# A helical minibinder against PhoU

The starting design is a 64-residue helical minibinder, modelled against the phosphate-specific transport system accessory protein PhoU from Myxococcota.

Target sequence: MASERESRHEDSLVRGAPLRRRIHRDFESELRTLNESLLSMAGRVEQMIGQAVRALFAKDANIAQAVREADRLVNAAEIRIDGLVLKILARRQPMGSDLRFLTRALKMVTDIERIGDLAVNLGKQAIDLAELSPHDATVHPAIERMAEVVRAMIGDALDAFVERDAEGAREVIERDDEVDELHDQVYEDVLAQMIAHPEMLPVGIRVQECAMYLERMGDHACNLAEQVVFLVHAKDIRHPPEPGA

Starting binder: MERLLQLAADTRRGIRYGDEDAAFEAFEAGAELARDDPEAEATLREVLLPPDFDRLLRRWRASR

Co-folded model of the target and the binder:
């Protein structure tokens, strides 16, 4: 009953797209598609982090499975974006800020994909925690705050990249200090709990691993924001870097 | 098209920070731009993603 809908849609979609060279595509259109894809990829990762945290607090394996399925879309987006950037580079031979934008985009998709992998790992901890202590496994409240900060860092970094906003990107980099502080808070609080209550060791270790995954996501989000700073300031950095550090 | 991407990004920012009214205001502006433009609608759907897009679209339809 009602199975004919699929046939009609398949035919129209497969035959409707002419070759890129024949459809009036230009460099601006290709950059627009790239920006759309980058924002979409970042949005998927933001949603995955939120879902993973909900799975942790709800102890819900179905939500954790949805995170794993979403990661396949992130991986596919990485492949698609890599392909698009390489084609633009080969066909257009862009220079200056356009070249920098394209080469930074390649680096950014790698970091976004790694954040997706970390979100899957975070969701897996939800499953493990549900098996260990389904009623009383209180996830440390700093975990939720870390996730909020990391999600904002990722989204704001990608918005800054598309808008070429170095100041917005610097604000993202500054927020990593909050993620690091929250990570340390979770580590110390959970360690104290495990020392006082050794039976909590299996739960405590997993809560510490959740904080570790989120801290690593913060590191990757900083890498994203650093690409924006490089993109904007490379045209103004004609002098050697300052020696030292 | 650049204005549409900005509105989509603003929508996501509102969602990101838990400000559903700000998200809806940006979505509403984007939806008006996309009213007769299937490519613009595809951009909103691609950037916002189905759960958030469908929720905001339902609210927009109810507000008309």
């Amino acid at each position: 009953m009602a199975s004919e809908r699929e046939s009609r849609h398949e035919d129209s979609l497969v035959r409707g797209a002419p070759l890129r060279r024949r459809i009036h595509r230009d460099f601006e259109s290709e950059l627009r598609t790239l920006n759309e894809s980058l924002l979409s990829m970042a949005g998927r990762v933001e949603q995955m982090i939120g879902q993973a945290v909900r799975a942790l607090f709800a102890k819900d394996a179905n939500i954790a499975q949805a995170v794993r399925e979403a990661d396949r879309l992130v991986n596919a987006a990485e492949i698609r974006i890599d392909g698009l950037v390489l084609k633009i580079l080969a066909r257009r031979q862009p220079m200056g800020s356009d070249l920098r934008f394209l080469t930074r985009a390649l680096k950014m998709v790698t970091d976004i994909e790694r954040i997706g992998d970390l979100a899957v790992n975070l969701g897996k901890q939800a499953i493990d925690l549900a098996e260990l202590s389904p009623h009383d496994a209180t996830v440390h409240p700093a975990i939720e705050r870390m996730a909020e900060v990391v999600r904002a860092m990722i989204g704001d970094a990608l918005d800054a990249f598309v808008e070429r906003d170095a100041e917005g990107a610097r604000e993202v980099i500054e927020r990593d200090d909050e993620v690091d502080e929250l990570h340390d808070q979770v580590y110390e609080d959970v360690l104290a709990q495990m020392i006082a209550h050794p039976e909590m060791l299996p739960v405590g270790i997993r809560v510490q691993e959740c904080a570790m995954y989120l801290e690593r996501m913060g590191d990757h989000a900083c890498n994203l924001a650093e690409q924006v700073v490089f993109l904007v300031h490379a045209k103004d950095i004609r002098h050697p870097p300052e020696p030292g550090a | 098209m650049e204005r549409l991407l900005q509105l989509a990004a603003d929508t996501r920012r509102g969602i990101r920070y838990g400000d559903e009214d700000a998200a809806f205001e940006a979505f509403e502006a984007g939806a008006e731009l996309a009213r007769d433009d299937p490519e613009a609608e595809a951009t909103l759907r691609e950037v916002l993603l189905p759960p958030d897009f469908d929720r905001l679209l339902r609210r927009w339809r109810a507000s008309r």

The binder rests on PhoU mainly through its first and third helices. On helix 1, R12, R13 and R16 face an acidic surface formed by the target's E46, D156 and D159, while binder Y17 hydrogen-bonds to target D156 and R175. On helix 3, binder T43, E46 and V47 meet target E36, S40 and L39, respectively.

Every structure and outcome here comes from computational prediction, and none from laboratory measurement. Each round alters the incumbent, the best design so far, and is judged against it. Substitutions always refer to the binder.

## Round 1: A9V

As a result of A9V, in helix 1, predicted affinity rises sharply. The alanine only grazes target D159, whereas valine packs against target D159, V162 and E163. Its extra methyl groups probably fill space between the helices, meeting both a hydrophobic side chain and the carbon stems of the acidic ones.

The neighbors adjust too. Binder L5 moves from target E36 to N35 and V162, and binder R12 settles against target L39. Binder R13 gives up its salt bridge to target D156, and binder Y17 its packing on target A152. The A9V design becomes the incumbent.

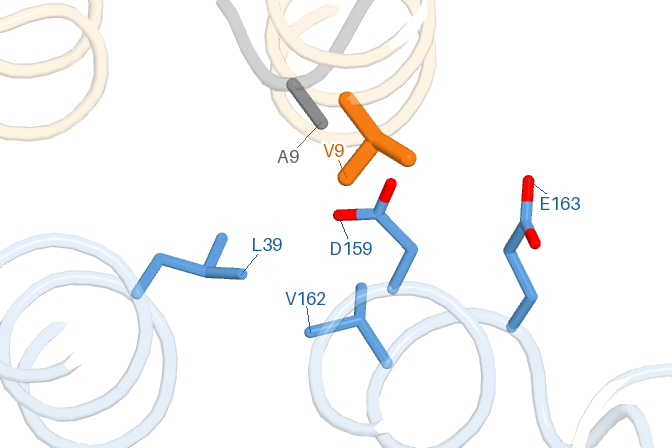
A9V beside target L39, D159, V162 and E163, with the old side chain gray, the new one orange and target residues blue. These views use one predicted model apiece and draw its polar contacts as dashes; the text goes by what most predictions agree on, which may be fewer bonds.

## Round 2: R13D

Assessed in the model, R13D falls far short of the incumbent. In the incumbent, this helix 1 arginine forms salt bridges with target D159 and E163. With aspartate, the binder has no reliable placement, so new contacts cannot be read. The likely cause is charge reversal, which removes an attraction and sets a carboxylate opposite other carboxylates. R13 stays.

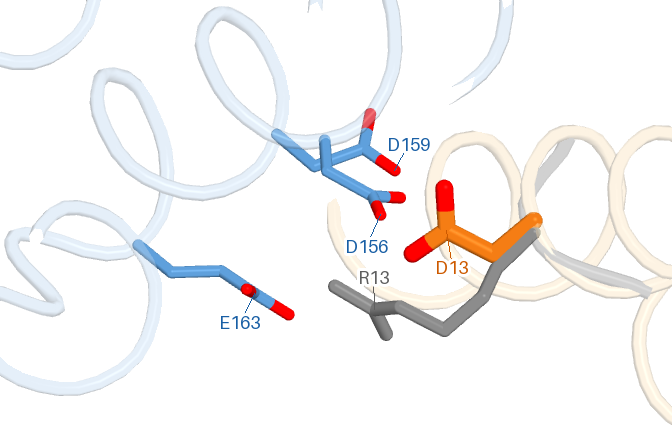
R13D, with the variant overlaid on the earlier pose, near target D156, D159 and E163.

## Round 3: L4R

Computationally, the binder carrying L4R binds more favorably than the incumbent. The leucine, early in helix 1, has no consistent target partner. Arginine packs against target R32, although this brings like charges together. Arginines can stack through their flat guanidinium groups, which may offset the repulsion.

Elsewhere, binder L49 gains packing on target Q47, binder E2 approaches the similarly charged target E28, and binder E46 loses a hydrogen bond and packing with target S40. These mixed changes do not clearly explain the gain. L4R joins A9V in the incumbent.

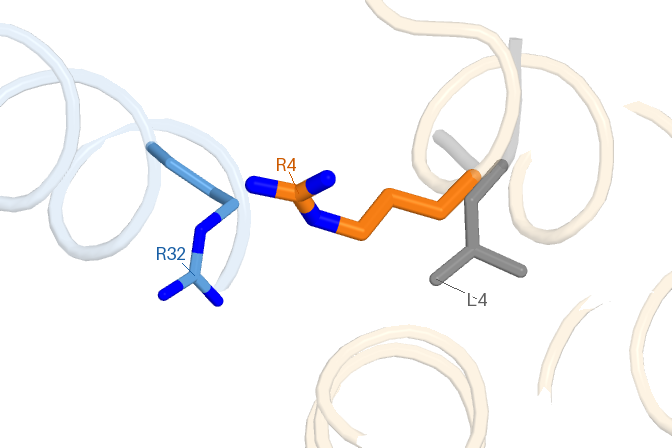
L4R next to target R32.

## Round 4: R16M

With R16M, predicted affinity drops steeply. From helix 1, the arginine makes salt bridges with target E46, D156 and D159 and lies against target A152 and G155. The methionine variant finds no convincing pose. Methionine is long and flexible enough to offer similar packing but has no charge, which suggests that packing alone cannot satisfy this acidic cluster. The incumbent stands.

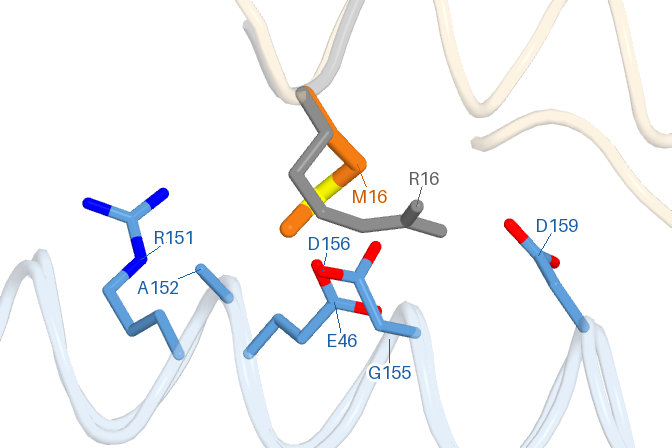
R16M, with the variant overlaid on the earlier pose, among target E46, R151, A152, G155, D156 and D159.

## Round 5: V47I

When assessed, V47I is predicted to underperform the incumbent by a wide margin. Valine and isoleucine at this helix 3 position both pack against target E36 and L39. Binder E46 regains packing on target S40, and binder M1 loses touch with target E163.

Such small differences do not account for so large a decline. One possibility is that the site is already snug and tolerates even one more carbon poorly. V47 is retained.

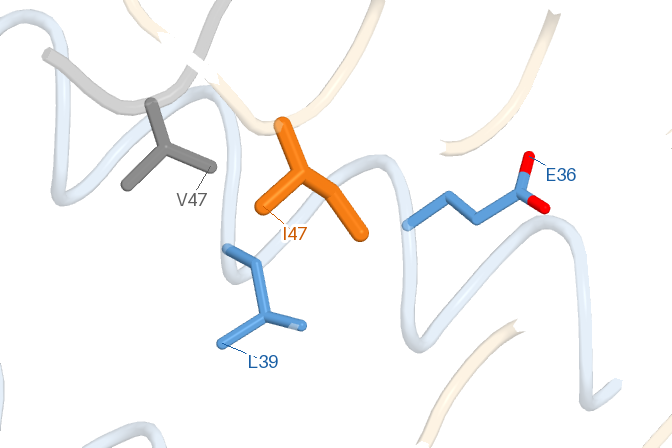
V47I against target E36 and L39.

## Round 6: R16E

In the calculation, the binder carrying R16E binds far less favorably than the incumbent. The arginine's salt bridges to target E46, D156 and D159 give way to a complex too uncertain to interpret. Glutamate would presumably be repelled there, although neutral methionine also fared badly, so losing arginine may be enough by itself. The substitution is dropped.

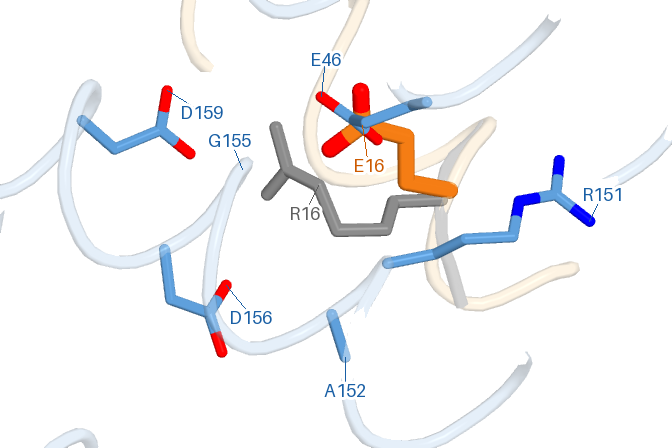
R16E, with the variant overlaid on the earlier pose, among target E46, R151, A152, G155, D156 and D159.

## Round 7: G18Q

As a result of G18Q, much of the predicted affinity is lost. The glycine lies in the loop after helix 1 and has no lasting contact with PhoU, yet the glutamine variant cannot be placed with confidence.

Contacts offer no explanation. Glycine can adopt backbone angles that are costly for other residues, so it may allow the turn that positions the binder's helices. G18 stays.

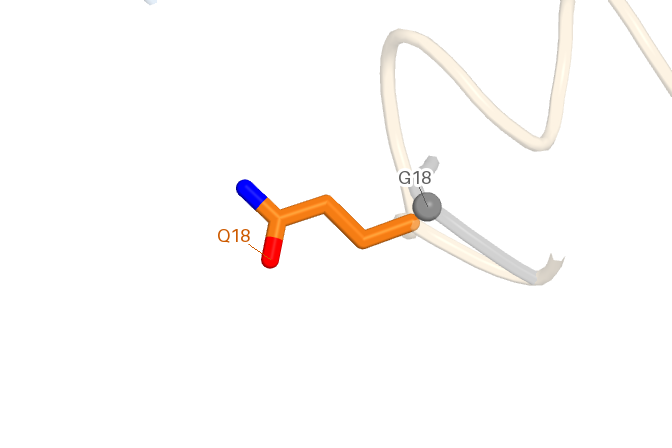
G18Q, with the variant overlaid on the earlier pose and no target residue near enough to draw.

## Round 8: V9A and R16M

Assessed together, V9A and R16M leave the binder far behind the incumbent in predicted binding. The pair removes the valine that packs on target D159 and E163, along with the arginine that engages the acidic cluster, and no dependable pose emerges. R16M alone already had this effect, so the round reveals nothing separate about returning to alanine. Neither substitution is kept.

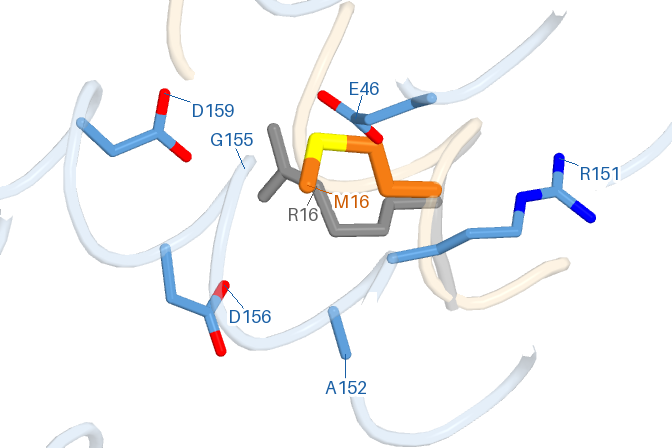
R16M from the paired variant, overlaid on the earlier pose, among target E46, R151, A152, G155, D156 and D159.

## Round 9: Y17H and V47H

Computationally, the binder carrying Y17H and V47H compares very unfavorably with the incumbent. At the end of helix 1, tyrosine packs on target A152 and D156 and hydrogen-bonds to D156; the smaller histidine keeps only the hydrogen bond. On helix 3, valine's packing on target E36 and L39 is replaced by histidine's contact with target S40, and the binder as a whole sits differently.

A polar ring may suit the valine's site poorly, and the reduced packing at position 17 may also matter, but the effects cannot be separated. The incumbent is unchanged.

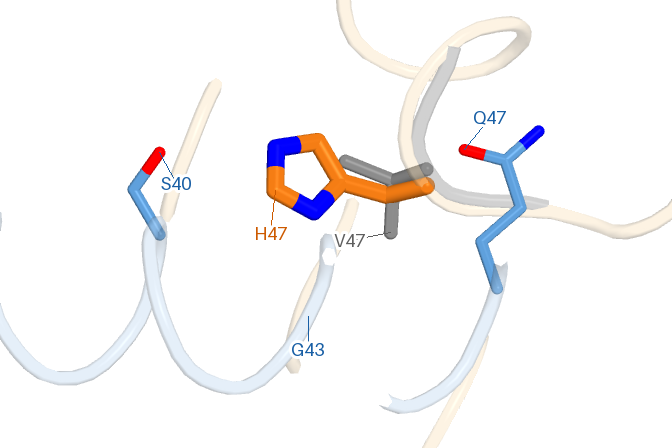
V47H near target S40, G43 and Q47, with the old binder overlaid on the new pose.

## Round 10: E39S

With E39S, predicted affinity is neither appreciably gained nor lost. The helix 3 glutamate forms a salt bridge with target R32, while serine makes no persistent contact. The bridge therefore seems to contribute little, perhaps because water competes effectively for both charges. With no advantage to serine, the incumbent keeps E39.

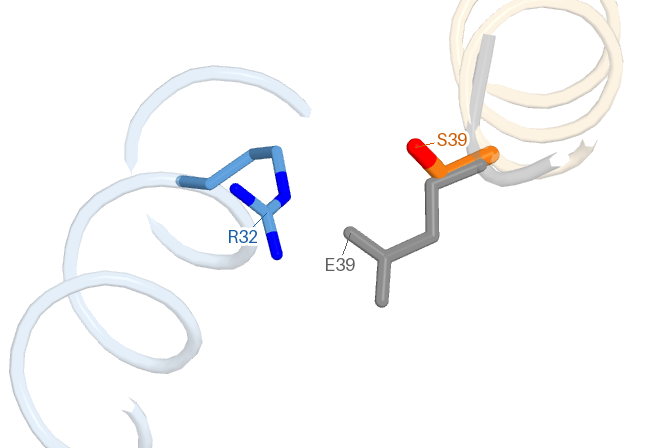
E39S opposite target R32.

## Round 11: T43Y

On assessment, T43Y is predicted to perform much worse than the incumbent. The helix 3 threonine both packs against and hydrogen-bonds to target E36. Tyrosine retains the packing but loses the bond, plausibly because its hydroxyl lies much farther from the backbone.

Binder R12 also loses its hydrogen bond to the backbone of target G155, and binder E46 its packing on target E36, suggesting that the bulky ring disturbs the wider fit. T43 stays.

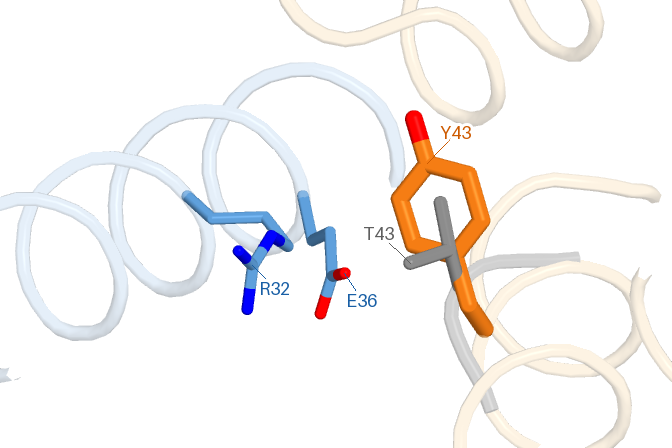
T43Y beside target R32 and E36.

## Round 12: V47F

In the model, the binder carrying V47F binds far less well than the incumbent. Where valine nestles against target E36 and L39, phenylalanine leaves the binder without a credible pose. Every replacement tried here, including histidine as part of a pair, is larger than valine. Limited room is thus a reasonable inference, and hydrophobicity alone appears insufficient. V47 is retained.

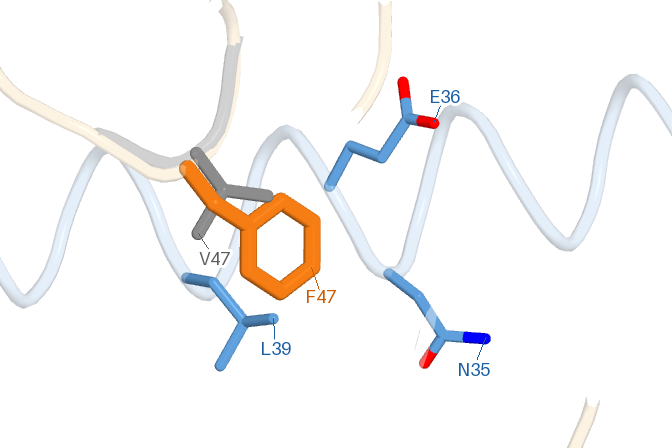
V47F, with the variant overlaid on the earlier pose, near target N35, E36 and L39.

## Round 13: R16K

R16K brings a large loss of predicted affinity. Lysine preserves the positive charge, yet no well-defined complex replaces the one in which arginine bridges target E46, D156 and D159.

Together with the methionine and glutamate variants, this points to a need for arginine's particular geometry. Its broad guanidinium group reaches farther and can donate hydrogen bonds to several carboxylates at once, which lysine's compact amino group does less readily. R16 stays.

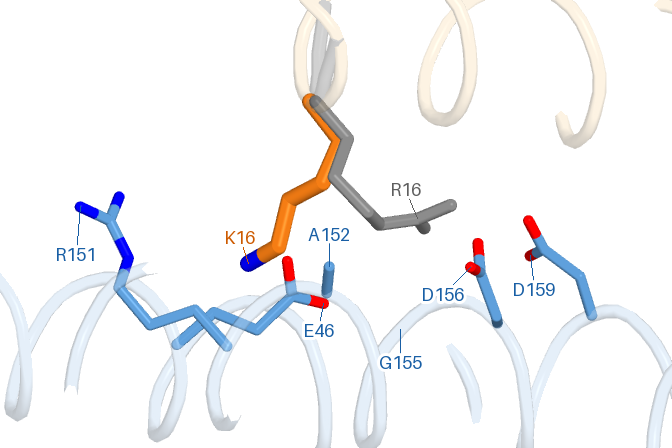
R16K, with the variant overlaid on the earlier pose, among target E46, R151, A152, G155, D156 and D159.

## Round 14: L5F and R16T

Assessed as a pair, L5F and R16T fall well below the incumbent in predicted binding. On helix 1, the leucine packs against target N35 and V162, and the arginine occupies the acidic cluster. The variant's placement is unresolved. Short, neutral threonine could explain this by itself, given the other results at position 16, so the effect of phenylalanine remains unknown. Neither substitution is carried forward.

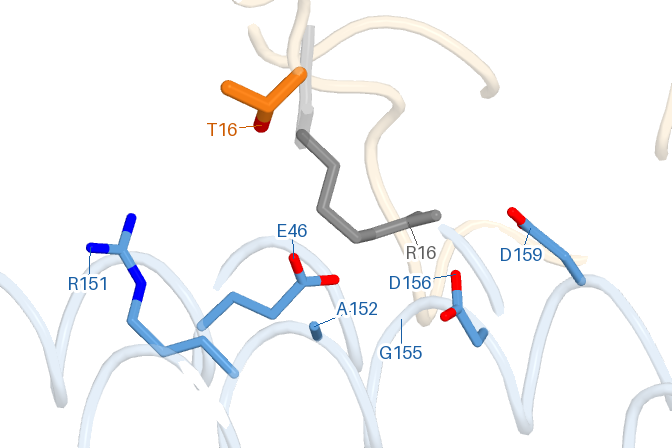
R16T from the paired variant, overlaid on the earlier pose, among target E46, R151, A152, G155, D156 and D159.

## Round 15: M1V and E2D

Computationally, the binder carrying M1V and E2D binds more favorably than the incumbent. At the N-terminus, methionine packs on target V162 and E163, and valine retains only the E163 contact. The glutamate at position 2 lies near the negatively charged target E28, whereas aspartate forms a salt bridge with target R32. Binder L5 also gains packing on target R32, and binder V9 on target V162.

Exchanging a repulsion for an attraction is a plausible benefit, but neither substitution was tried alone, so the credit belongs to the pair. Both enter the incumbent.

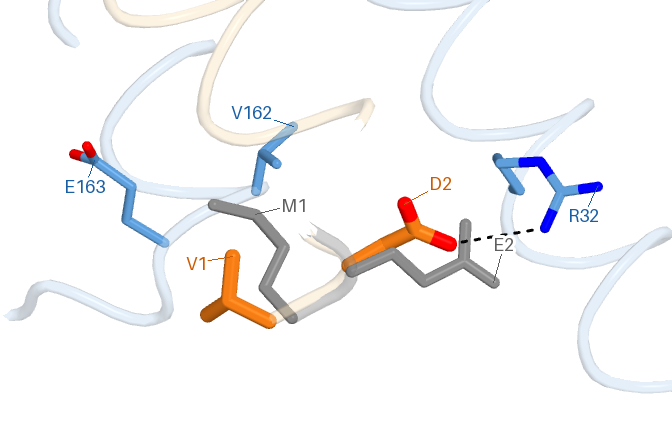
M1V and E2D near target R32, V162 and E163, with the old binder overlaid on the new pose.

## The resulting design

The best design overall carries M1V, E2D, L4R and A9V. It is predicted to bind far better than the starting design, and its interface is modelled with confidence.

Final binder: VDRRLQLAVDTRRGIRYGDEDAAFEAFEAGAELARDDPEAEATLREVLLPPDFDRLLRRWRASR

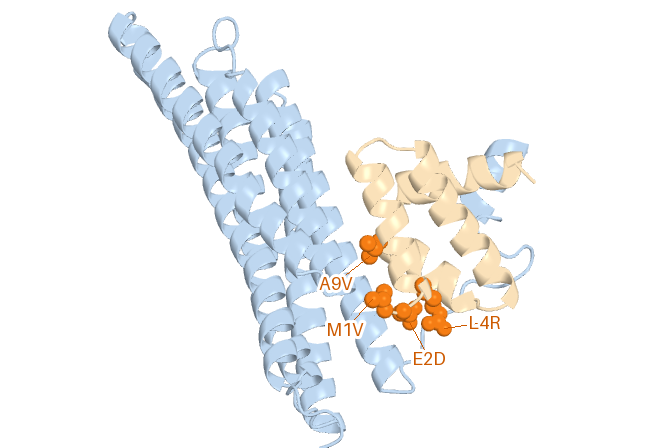
The whole final complex, with the target pale blue, the binder pale orange and side chains that differ from the start as orange spheres.

## What PhoU wants from a binder

The predictions favor arginines on helix 1 facing the target's acidic surface. Binder R16 meets target E46, D156 and D159, and even lysine does not stand in for it. Binder R13 pairs with target D159 and E163, where aspartate is strongly disfavored. Beside them, valine at binder position 9 is much preferred to alanine, packing against target L39, D159, V162 and E163.

On helix 3, the predictions favor compact side chains: threonine at position 43 to hydrogen-bond with target E36, and valine at 47 against target E36 and L39. Near target R32, binder R4 helps, as do V1 and D2 taken together, while the salt bridge from binder E39 appears dispensable. Binder R12, which also engages the acidic surface, and F27, A31, F53, L57 and W60, which gather around the target's loop residue L13, were never varied, so their importance is untested.

The changes to avoid, on these predictions, are replacing binder R16, reversing the charge at 13, adding bulk at 43 or 47, and exchanging the loop glycine at 18 for glutamine.